A nanobody against a leaf beetle ACB domain

The target, an ACB domain-containing protein from Chrysomelidae, possibly just one domain of it: MLFMGVYYQSEQEKKFKTACETARKLSKRTPNNEVIELYSLYKQATVGNINVAKPADEFARKKWEAWHSKRGVTVNKAKEQYVAKVKYLSGVYT

The starting nanobody: QVQLVESGGGLVQAGGSLRLSCAASGSINSYNVMGWYRQAPGKQRELVATITNDGSTKYADSVKGRFTISRDNAKNTVYLQMNSLKPEDTAVYYCRHGLITFDGEADYWGQGTQVTVSS

Structure prediction before any mutation:
Amino acid sequence: MLFMGVYYQSEQEKKFKTACETARKLSKRTPNNEVIELYSLYKQATVGNINVAKPADEFARKKWEAWHSKRGVTVNKAKEQYVAKVKYLSGVYT
Amino acid sequence: QVQLVESGGGLVQAGGSLRLSCAASGSINSYNVMGWYRQAPGKQRELVATITNDGSTKYADSVKGRFTISRDNAKNTVYLQMNSLKPEDTAVYYCRHGLITFDGEADYWGQGTQVTVSS
Repeated sequence: MLFMGVYYQSEQEKKFKTACETARKLSKRTPNNEVIELYSLYKQATVGNINVAKPADEFARKKWEAWHSKRGVTVNKAKEQYVAKVKYLSGVYT
Repeated sequence: QVQLVESGGGLVQAGGSLRLSCAASGSINSYNVMGWYRQAPGKQRELVATITNDGSTKYADSVKGRFTISRDNAKNTVYLQMNSLKPEDTAVYYCRHGLITFDGEADYWGQGTQVTVSS
């Protein structure tokens, strides 16, 4: 059973990478809040918890707040949530 | 690559008007914020106005009531209508286009256009 955890993470990584490719093809009609949600999950999934101070610049702060909203979500859970969200959106906003 | 093309700057008498335009090349499926910043010689660059792709706006206090930001999403273009211009509005005006995408982010700046308001 030593390799079951490694096998699961390998399959999860493949699903996550496939979801990233699918996300690049999502419709222009995808609502702003869903774009921001995917971005926040992507940052949490690829970097982990936010590791920079809150910036003063308005646009930088928008990006920071999105990522910060996922603080504490594990990398594996963020990948799972990203995959699920992309699947949902690709079905609704084609 | 997004490229920003600014136009509309120039010399104008105090009390006059100018309209700045900034067209972004390329089509982007993203949350985006377009806007204008300005920098006078020896001063720090400051926010003038921003507008999101869904139309939400923000203005610096110093320009409220005189400047209006708008955008044409079909042309991917942002405009700044500047009325009741004052000598203190003299600066290089920079267009900015910030993006949040499904798996990334980007932040583009124009080269700037000079606005000079004479008394």

The site is mostly helical. It includes the target's nonpolar Ala23, Val35, Ile36 and Leu38, aromatic Tyr39, Tyr42, Phe59 and Tyr82, polar Asn32, and charged Arg24, Lys43, Glu58, Lys62 and Lys63. Loops add Leu26 through Lys28, and Asp57. Numbering runs sequentially along each chain, with no antibody scheme.

All structures and effects here are computed rather than measured, by comparing predicted interfaces. Each candidate mutates the baseline, the best nanobody so far, and is judged against it.

1. We begin with N29S, L99I and E105S, and the predicted effect is positive. In CDR1, Ser29 still rests against the target's Lys28 but lacks asparagine's hydrogen bond to the Leu26 backbone. In CDR3, residue 99 only grazes target Phe59 either way. Ser105 gives up glutamate's links to target Tyr39 and salt bridges with Lys43 and Lys63, hydrogen-bonding to Lys63 instead. These mostly lost contacts don't explain the gain, but all three mutations enter the baseline.

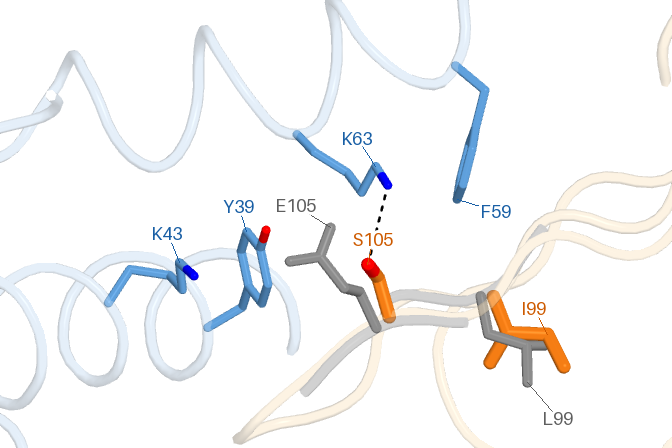
E105S and L99I near target Tyr39, Lys43, Phe59 and Lys63, with old side chains gray, new ones orange and target residues blue. Dashes in these pictures mark polar contacts in a single prediction; the text follows the consensus of the predictions, so the two can differ.

2. I99L with F102N is predicted to be neutral. Residue 99 remains marginal. The binder's Phe102 lies against target Ala23, Arg24 and Leu38; asparagine keeps Ala23 and Leu38 and hydrogen-bonds to Tyr82 through both backbone and side chain. Polar bonding may make up for the missing ring. The baseline stays.

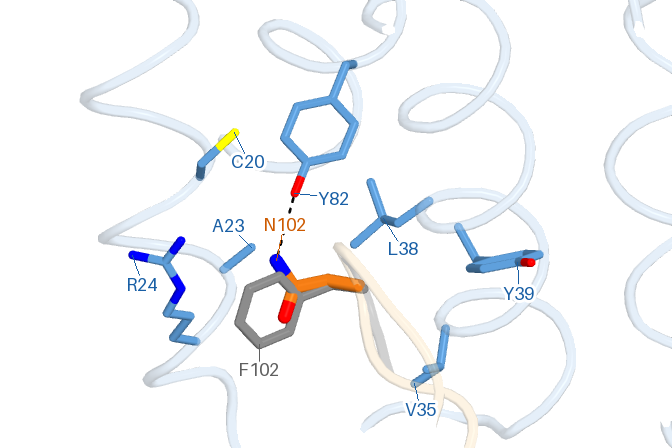
F102N among target Ala23, Arg24, Leu38 and Tyr82.

3. With I99F, F102D and D103F, computed binding goes down sharply, and no reliable pose emerges. The binder's Phe102 had covered target Ala23 and Leu38, and its Asp103 lay against Tyr42. Putting a charge on that nonpolar patch is plausibly costly, though either new ring in CDR3 could also be responsible.

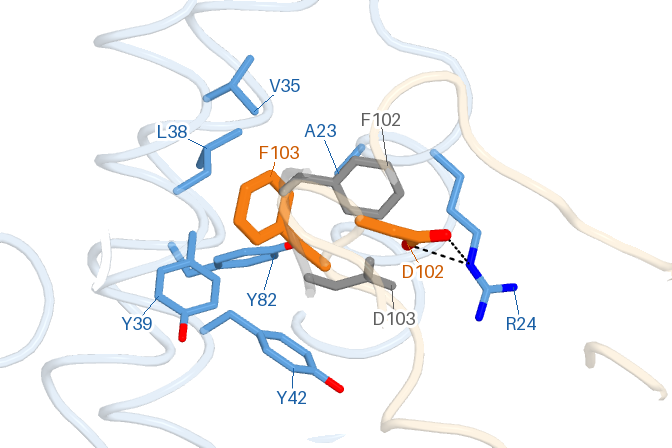
F102D and D103F beside target Ala23, Arg24, Leu38 and Tyr42.

4. Y31R, D54E and F102L together are predicted to be strongly deleterious. The complex is too uncertain to read new contacts from. In the baseline, the binder's Tyr31 spans target Asn32, Ile36 and Lys62, while Asp54 in CDR2 just brushes Asn32. Arginine might be unwelcome near Lys62, but the binder also loses its ring at 102, so the cause is open.

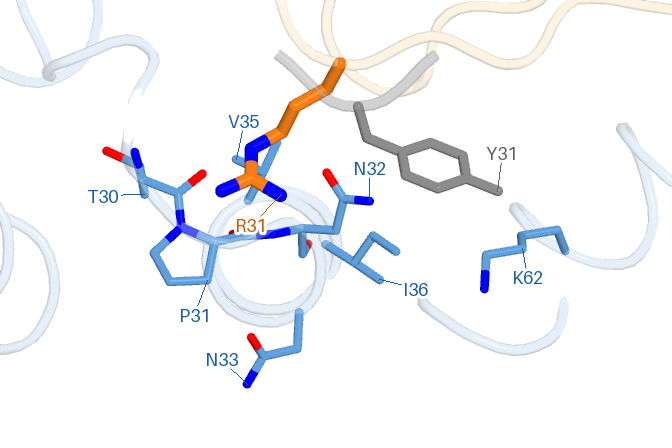
Y31R, laid onto the baseline pose, near target Asn32, Ile36 and Lys62.

5. For R96G plus F102L, predicted affinity decreases steeply, again without a dependable pose. The binder's Arg96, at the base of CDR3, had formed a salt bridge with target Asp57. Glycine cannot, and it may also loosen the loop. Leucine stays hydrophobic but offers target Ala23 and Leu38 a different shape. Either could matter.

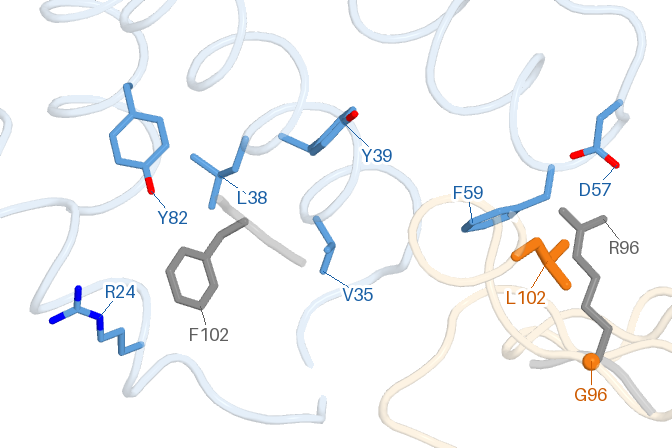
F102L and R96G, laid onto the baseline pose, near target Leu38, Asp57 and Phe59.

6. Next come Y31E and F102Q, whose predicted effect is strongly negative. Glu31 gains a salt bridge with target Lys62 and keeps Ile36 but leaves Asn32. Gln102 hydrogen-bonds to the target's Ala23 backbone and still touches Leu38. Meanwhile, the binder's Ile100 and Asp107 come off target Phe59. The new polar links apparently cannot repay the loss of both rings and the altered packing.

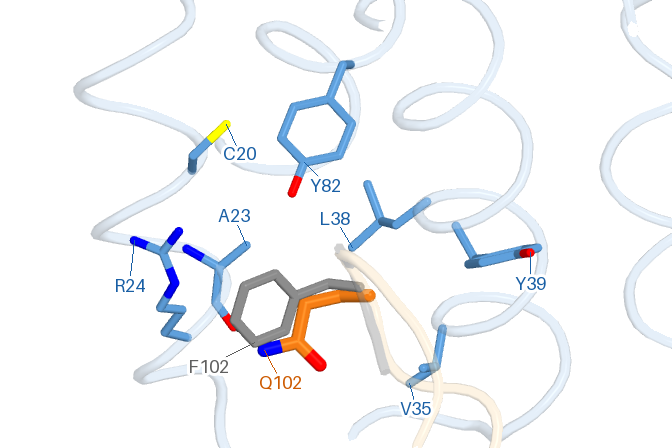
F102Q with target Ala23, Arg24 and Leu38.

7. Combine I100R with F102L and computed binding goes far down, leaving no trustworthy pose. The binder's Ile100 normally nestles among target Tyr39, Phe59 and Lys63, where a positive charge would likely fit poorly. Notice, though, that every candidate with F102L has lost its pose, always alongside other mutations, so we cannot separate the two.

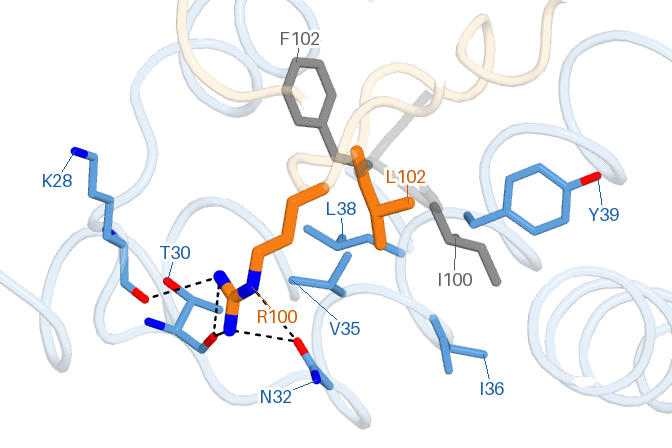
F102L and I100R near target Val35, Ile36, Leu38 and Tyr39.

8. Y31W paired with R96Y is predicted to be highly deleterious. Trp31 keeps tyrosine's contacts with target Asn32, Ile36 and Lys62 and reaches Phe59 too. Tyr96, however, forfeits the salt bridge with target Asp57 and hardly meets Phe59. The binder's Asn53 also releases target Asn32, and its Asp107 leaves Phe59. The contacts make position 96 the likelier cause.

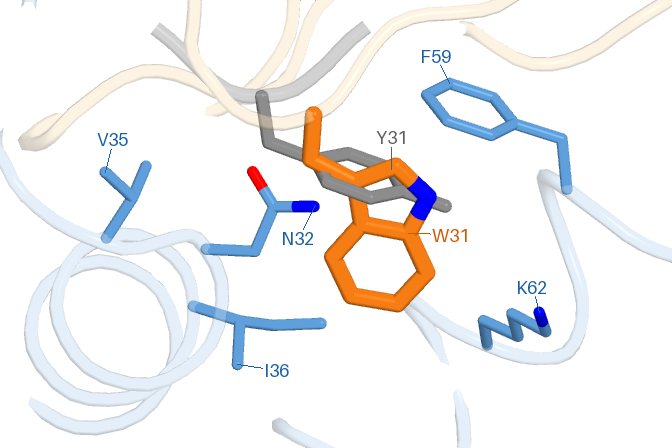
Y31W against target Asn32, Ile36, Phe59 and Lys62.

9. With N53H and S105E, predicted affinity decreases greatly. His53 in CDR2 hydrogen-bonds to target Asn32, as asparagine did. Glu105 trades serine's bond to target Lys63 for one to Tyr39, with no salt bridge. Elsewhere, the binder's Thr50 and Arg96 replace Ile100 and Asp107 against target Phe59. That suggests a shifted pose, perhaps to accommodate the bulkier histidine.

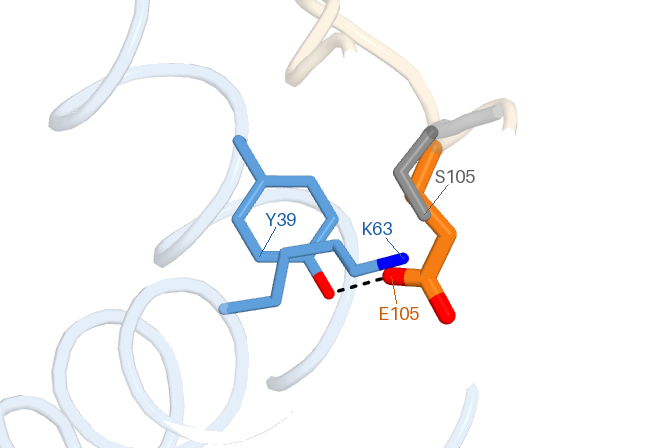
S105E beside target Tyr39 and Lys63.

10. G98S and D107Y, both in CDR3, have a large negative predicted effect. Ser98 presses on target Phe59, which glycine only skimmed, and Tyr107 touches that ring as aspartate did. The binder's Tyr31 joins them, while its Ser29 leaves target Lys28. Crowding or lost glycine flexibility could be the cost; the contacts alone don't account for it.

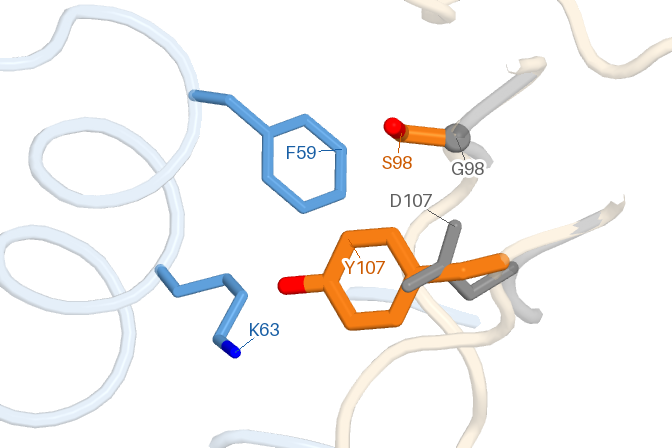
D107Y and G98S near target Phe59 and Lys63, with the old binder laid onto the new pose.

11. Under I100R and T101G, computed binding goes down heavily, and the nanobody cannot be placed with confidence. The binder's Thr101 had only glancing contact with target Val35 and Tyr39, whereas Ile100 packed against Tyr39, Phe59 and Lys63. A second lost pose with Arg100 suggests this spot prefers a nonpolar group, although glycine might also unsettle the loop.

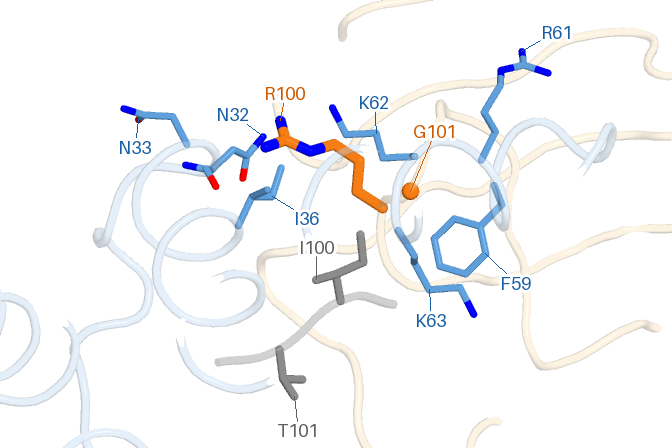
I100R and T101G, laid onto the baseline pose, near target Ile36, Phe59, Lys62 and Lys63.

12. N53G with S105D is predicted to be deleterious. Asp105 looks well matched, adding a hydrogen bond to target Tyr39 and a salt bridge with Lys63. Gly53, having no side chain, loses the hydrogen bond to target Asn32. That loss may outweigh the gains, even with new bonds from the binder's Ser29 to the target backbone.

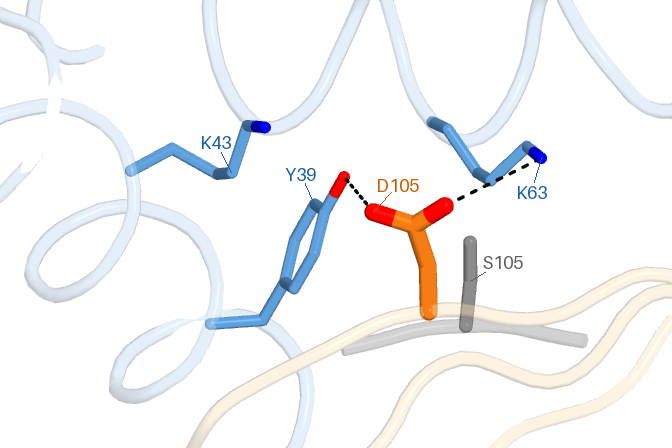
S105D near target Tyr39, Lys43 and Lys63.

13. For V33L and T57I, predicted affinity increases. The binder's Val33 in CDR1 scarcely reached target Phe59; the longer leucine packs against Glu58. Residue 57 in CDR2 has no lasting target contact before or after, and the backbone of the binder's Phe102 regains a hydrogen bond to target Tyr82. Leucine's reach is the more visible explanation, though it is not tested alone. Both mutations join the baseline.

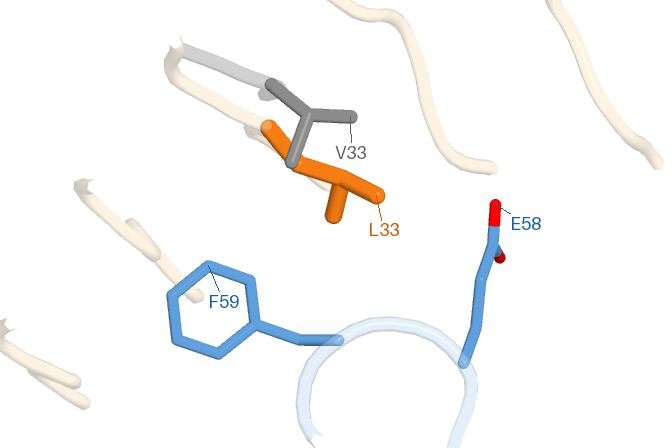
V33L next to target Glu58 and Phe59.

14. Y31R and D54S send computed binding far down, with no credible pose. In this baseline, the binder's Asp54 hydrogen-bonds to target Asn32, and its Tyr31 covers Asn32, Ile36 and Lys62. Arg31 has now lost the pose even with Phe102 intact, suggesting a poor match for this surface, but both attempts also change residue 54.

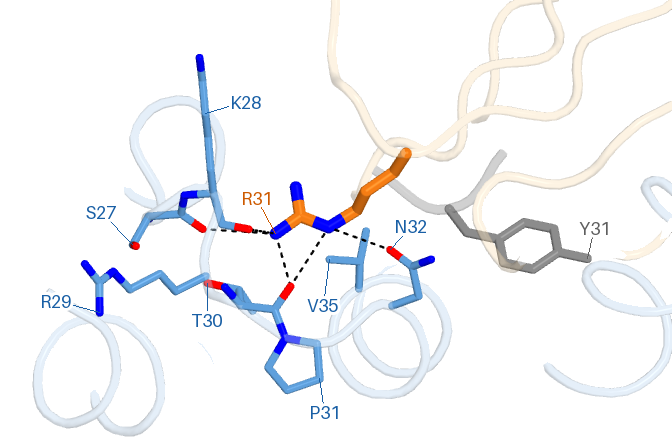
Y31R near target Lys28, Pro31, Asn32 and Val35.

15. The predicted effect of R96K with D107S is markedly negative. Lys96 preserves the salt bridge with target Asp57, while Ser107 largely withdraws from Phe59. The binder's Tyr31 loses target Lys62, and its Thr50 loses a hydrogen bond to Glu58. Charge alone may not suffice at 96: arginine's broad guanidinium, or Asp107, could help hold the neighboring contacts in place.

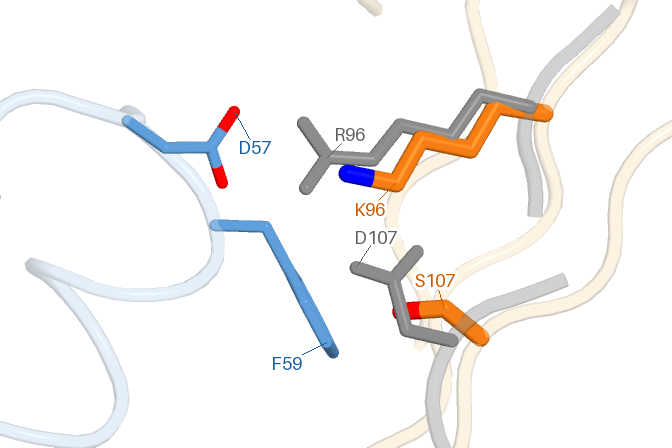
R96K and D107S by target Asp57 and Phe59.

16. D54K, R96H and D103E are predicted to be very deleterious as a set. Glu103 keeps target Tyr42 and adds a salt bridge with Arg24. But Lys54 merely leans on target Asn32, where aspartate hydrogen-bonded, and His96 lies on Phe59 without bridging to Asp57. The binder's Thr50 again lets go of target Glu58. These losses probably dominate.

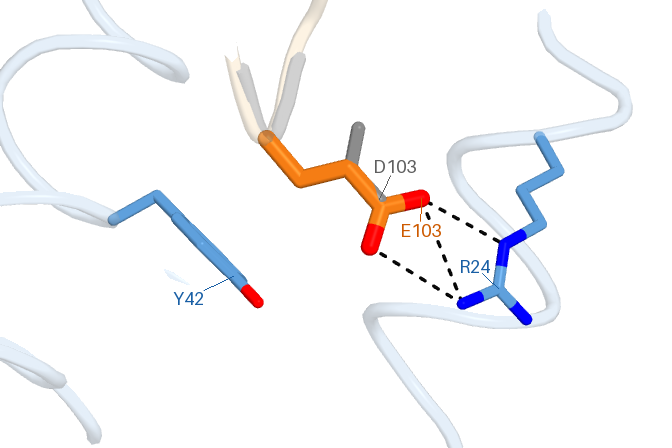
D103E with target Arg24 and Tyr42.

17. With R96K and D103N, computed binding goes down. This time Lys96 makes no sustained target contact, so the Asp57 bridge is gone. Asn103 still rests on target Tyr42 but has no charge to offer Arg24. The binder's Leu33 and Thr50 both leave target Glu58. Lysine again looks an unreliable substitute, though asparagine may share the blame.

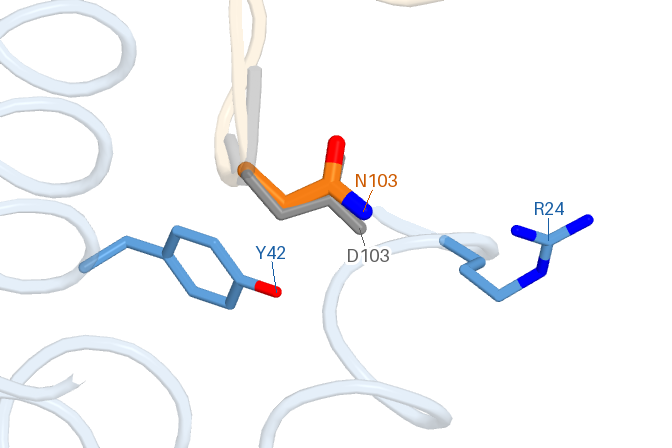
D103N beside target Arg24 and Tyr42.

18. Take F102Y with D107S, and predicted affinity decreases. Tyr102 keeps target Ala23 and Leu38 and picks up Arg24, but loses Leu26, Val35 and the backbone bond to Tyr82. Ser107 stays on target Phe59, while the binder's Thr50 loses Glu58. The added hydroxyl may displace the ring, although D107S also appeared in an earlier predicted decline.

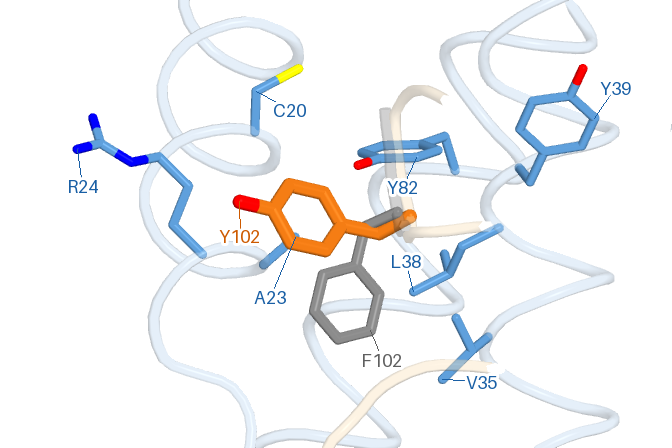
F102Y among target Ala23, Arg24, Val35, Leu38 and Tyr82.

19. Y31W with S105E is predicted to be beneficial. Trp31 extends tyrosine's packing on target Asn32, Ile36 and Lys62 to Phe59. Glu105 replaces serine's hydrogen bond to target Lys63 with salt bridges to Lys43 and Lys63 and a hydrogen bond to Tyr39. Each mutation appeared earlier in a much poorer candidate, which suggests that their partners then, R96Y and N53H, did the damage, though the baseline has changed too. Both are carried forward.

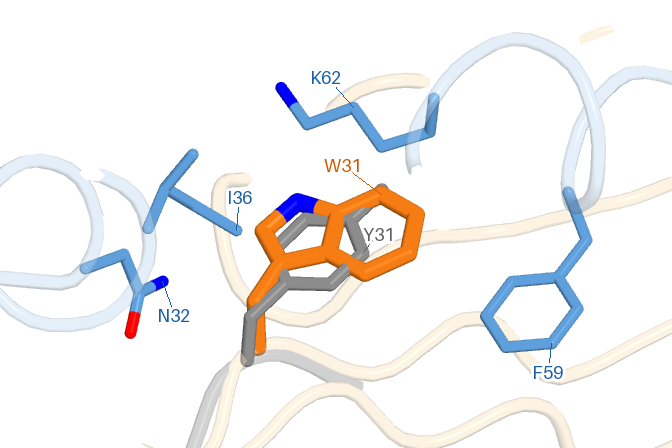
Y31W with target Asn32, Ile36, Phe59 and Lys62.

That last candidate is the best overall, with a confidently modelled interface and computed binding far above the start. It carries N29S, Y31W, V33L, T57I and L99I, and position 105 is back to its original glutamate.

The final nanobody: QVQLVESGGGLVQAGGSLRLSCAASGSISSWNLMGWYRQAPGKQRELVATITNDGSIKYADSVKGRFTISRDNAKNTVYLQMNSLKPEDTAVYYCRHGIITFDGEADYWGQGTQVTVSS

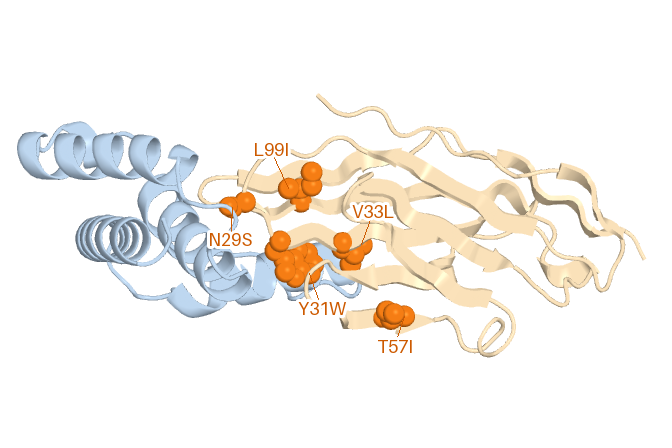
The final complex, target pale blue and binder pale orange, with side chains that differ from the start as orange spheres.

So what does this target want? Since mutations always come in groups, the preferences are inferred. The predictions favor nonpolar packing over the target's Ile36, Tyr39 and Phe59, supplied by a large aromatic at binder position 31 and isoleucine at 100. They favor leucine at 33 reaching target Glu58, and phenylalanine at 102 on Ala23 and Leu38, where asparagine also appears tolerated.

Around that core, they favor matched polar partners: binder Arg96 for target Asp57, Asn53 for Asn32, and Asp103 near Arg24 and Tyr42. Glu105 suits the target's Lys43 and Lys63, though serine also serves in improved designs.

The predictions argue against charge at binder positions 31, 100 and 102, against replacing Arg96 even with lysine, and against changing Asn53. Leucine, glutamine or tyrosine at 102, and substitutions at 54 or 107, occur only in poorer candidates. A new salt bridge or hydrogen bond looks most promising when the existing packing survives it.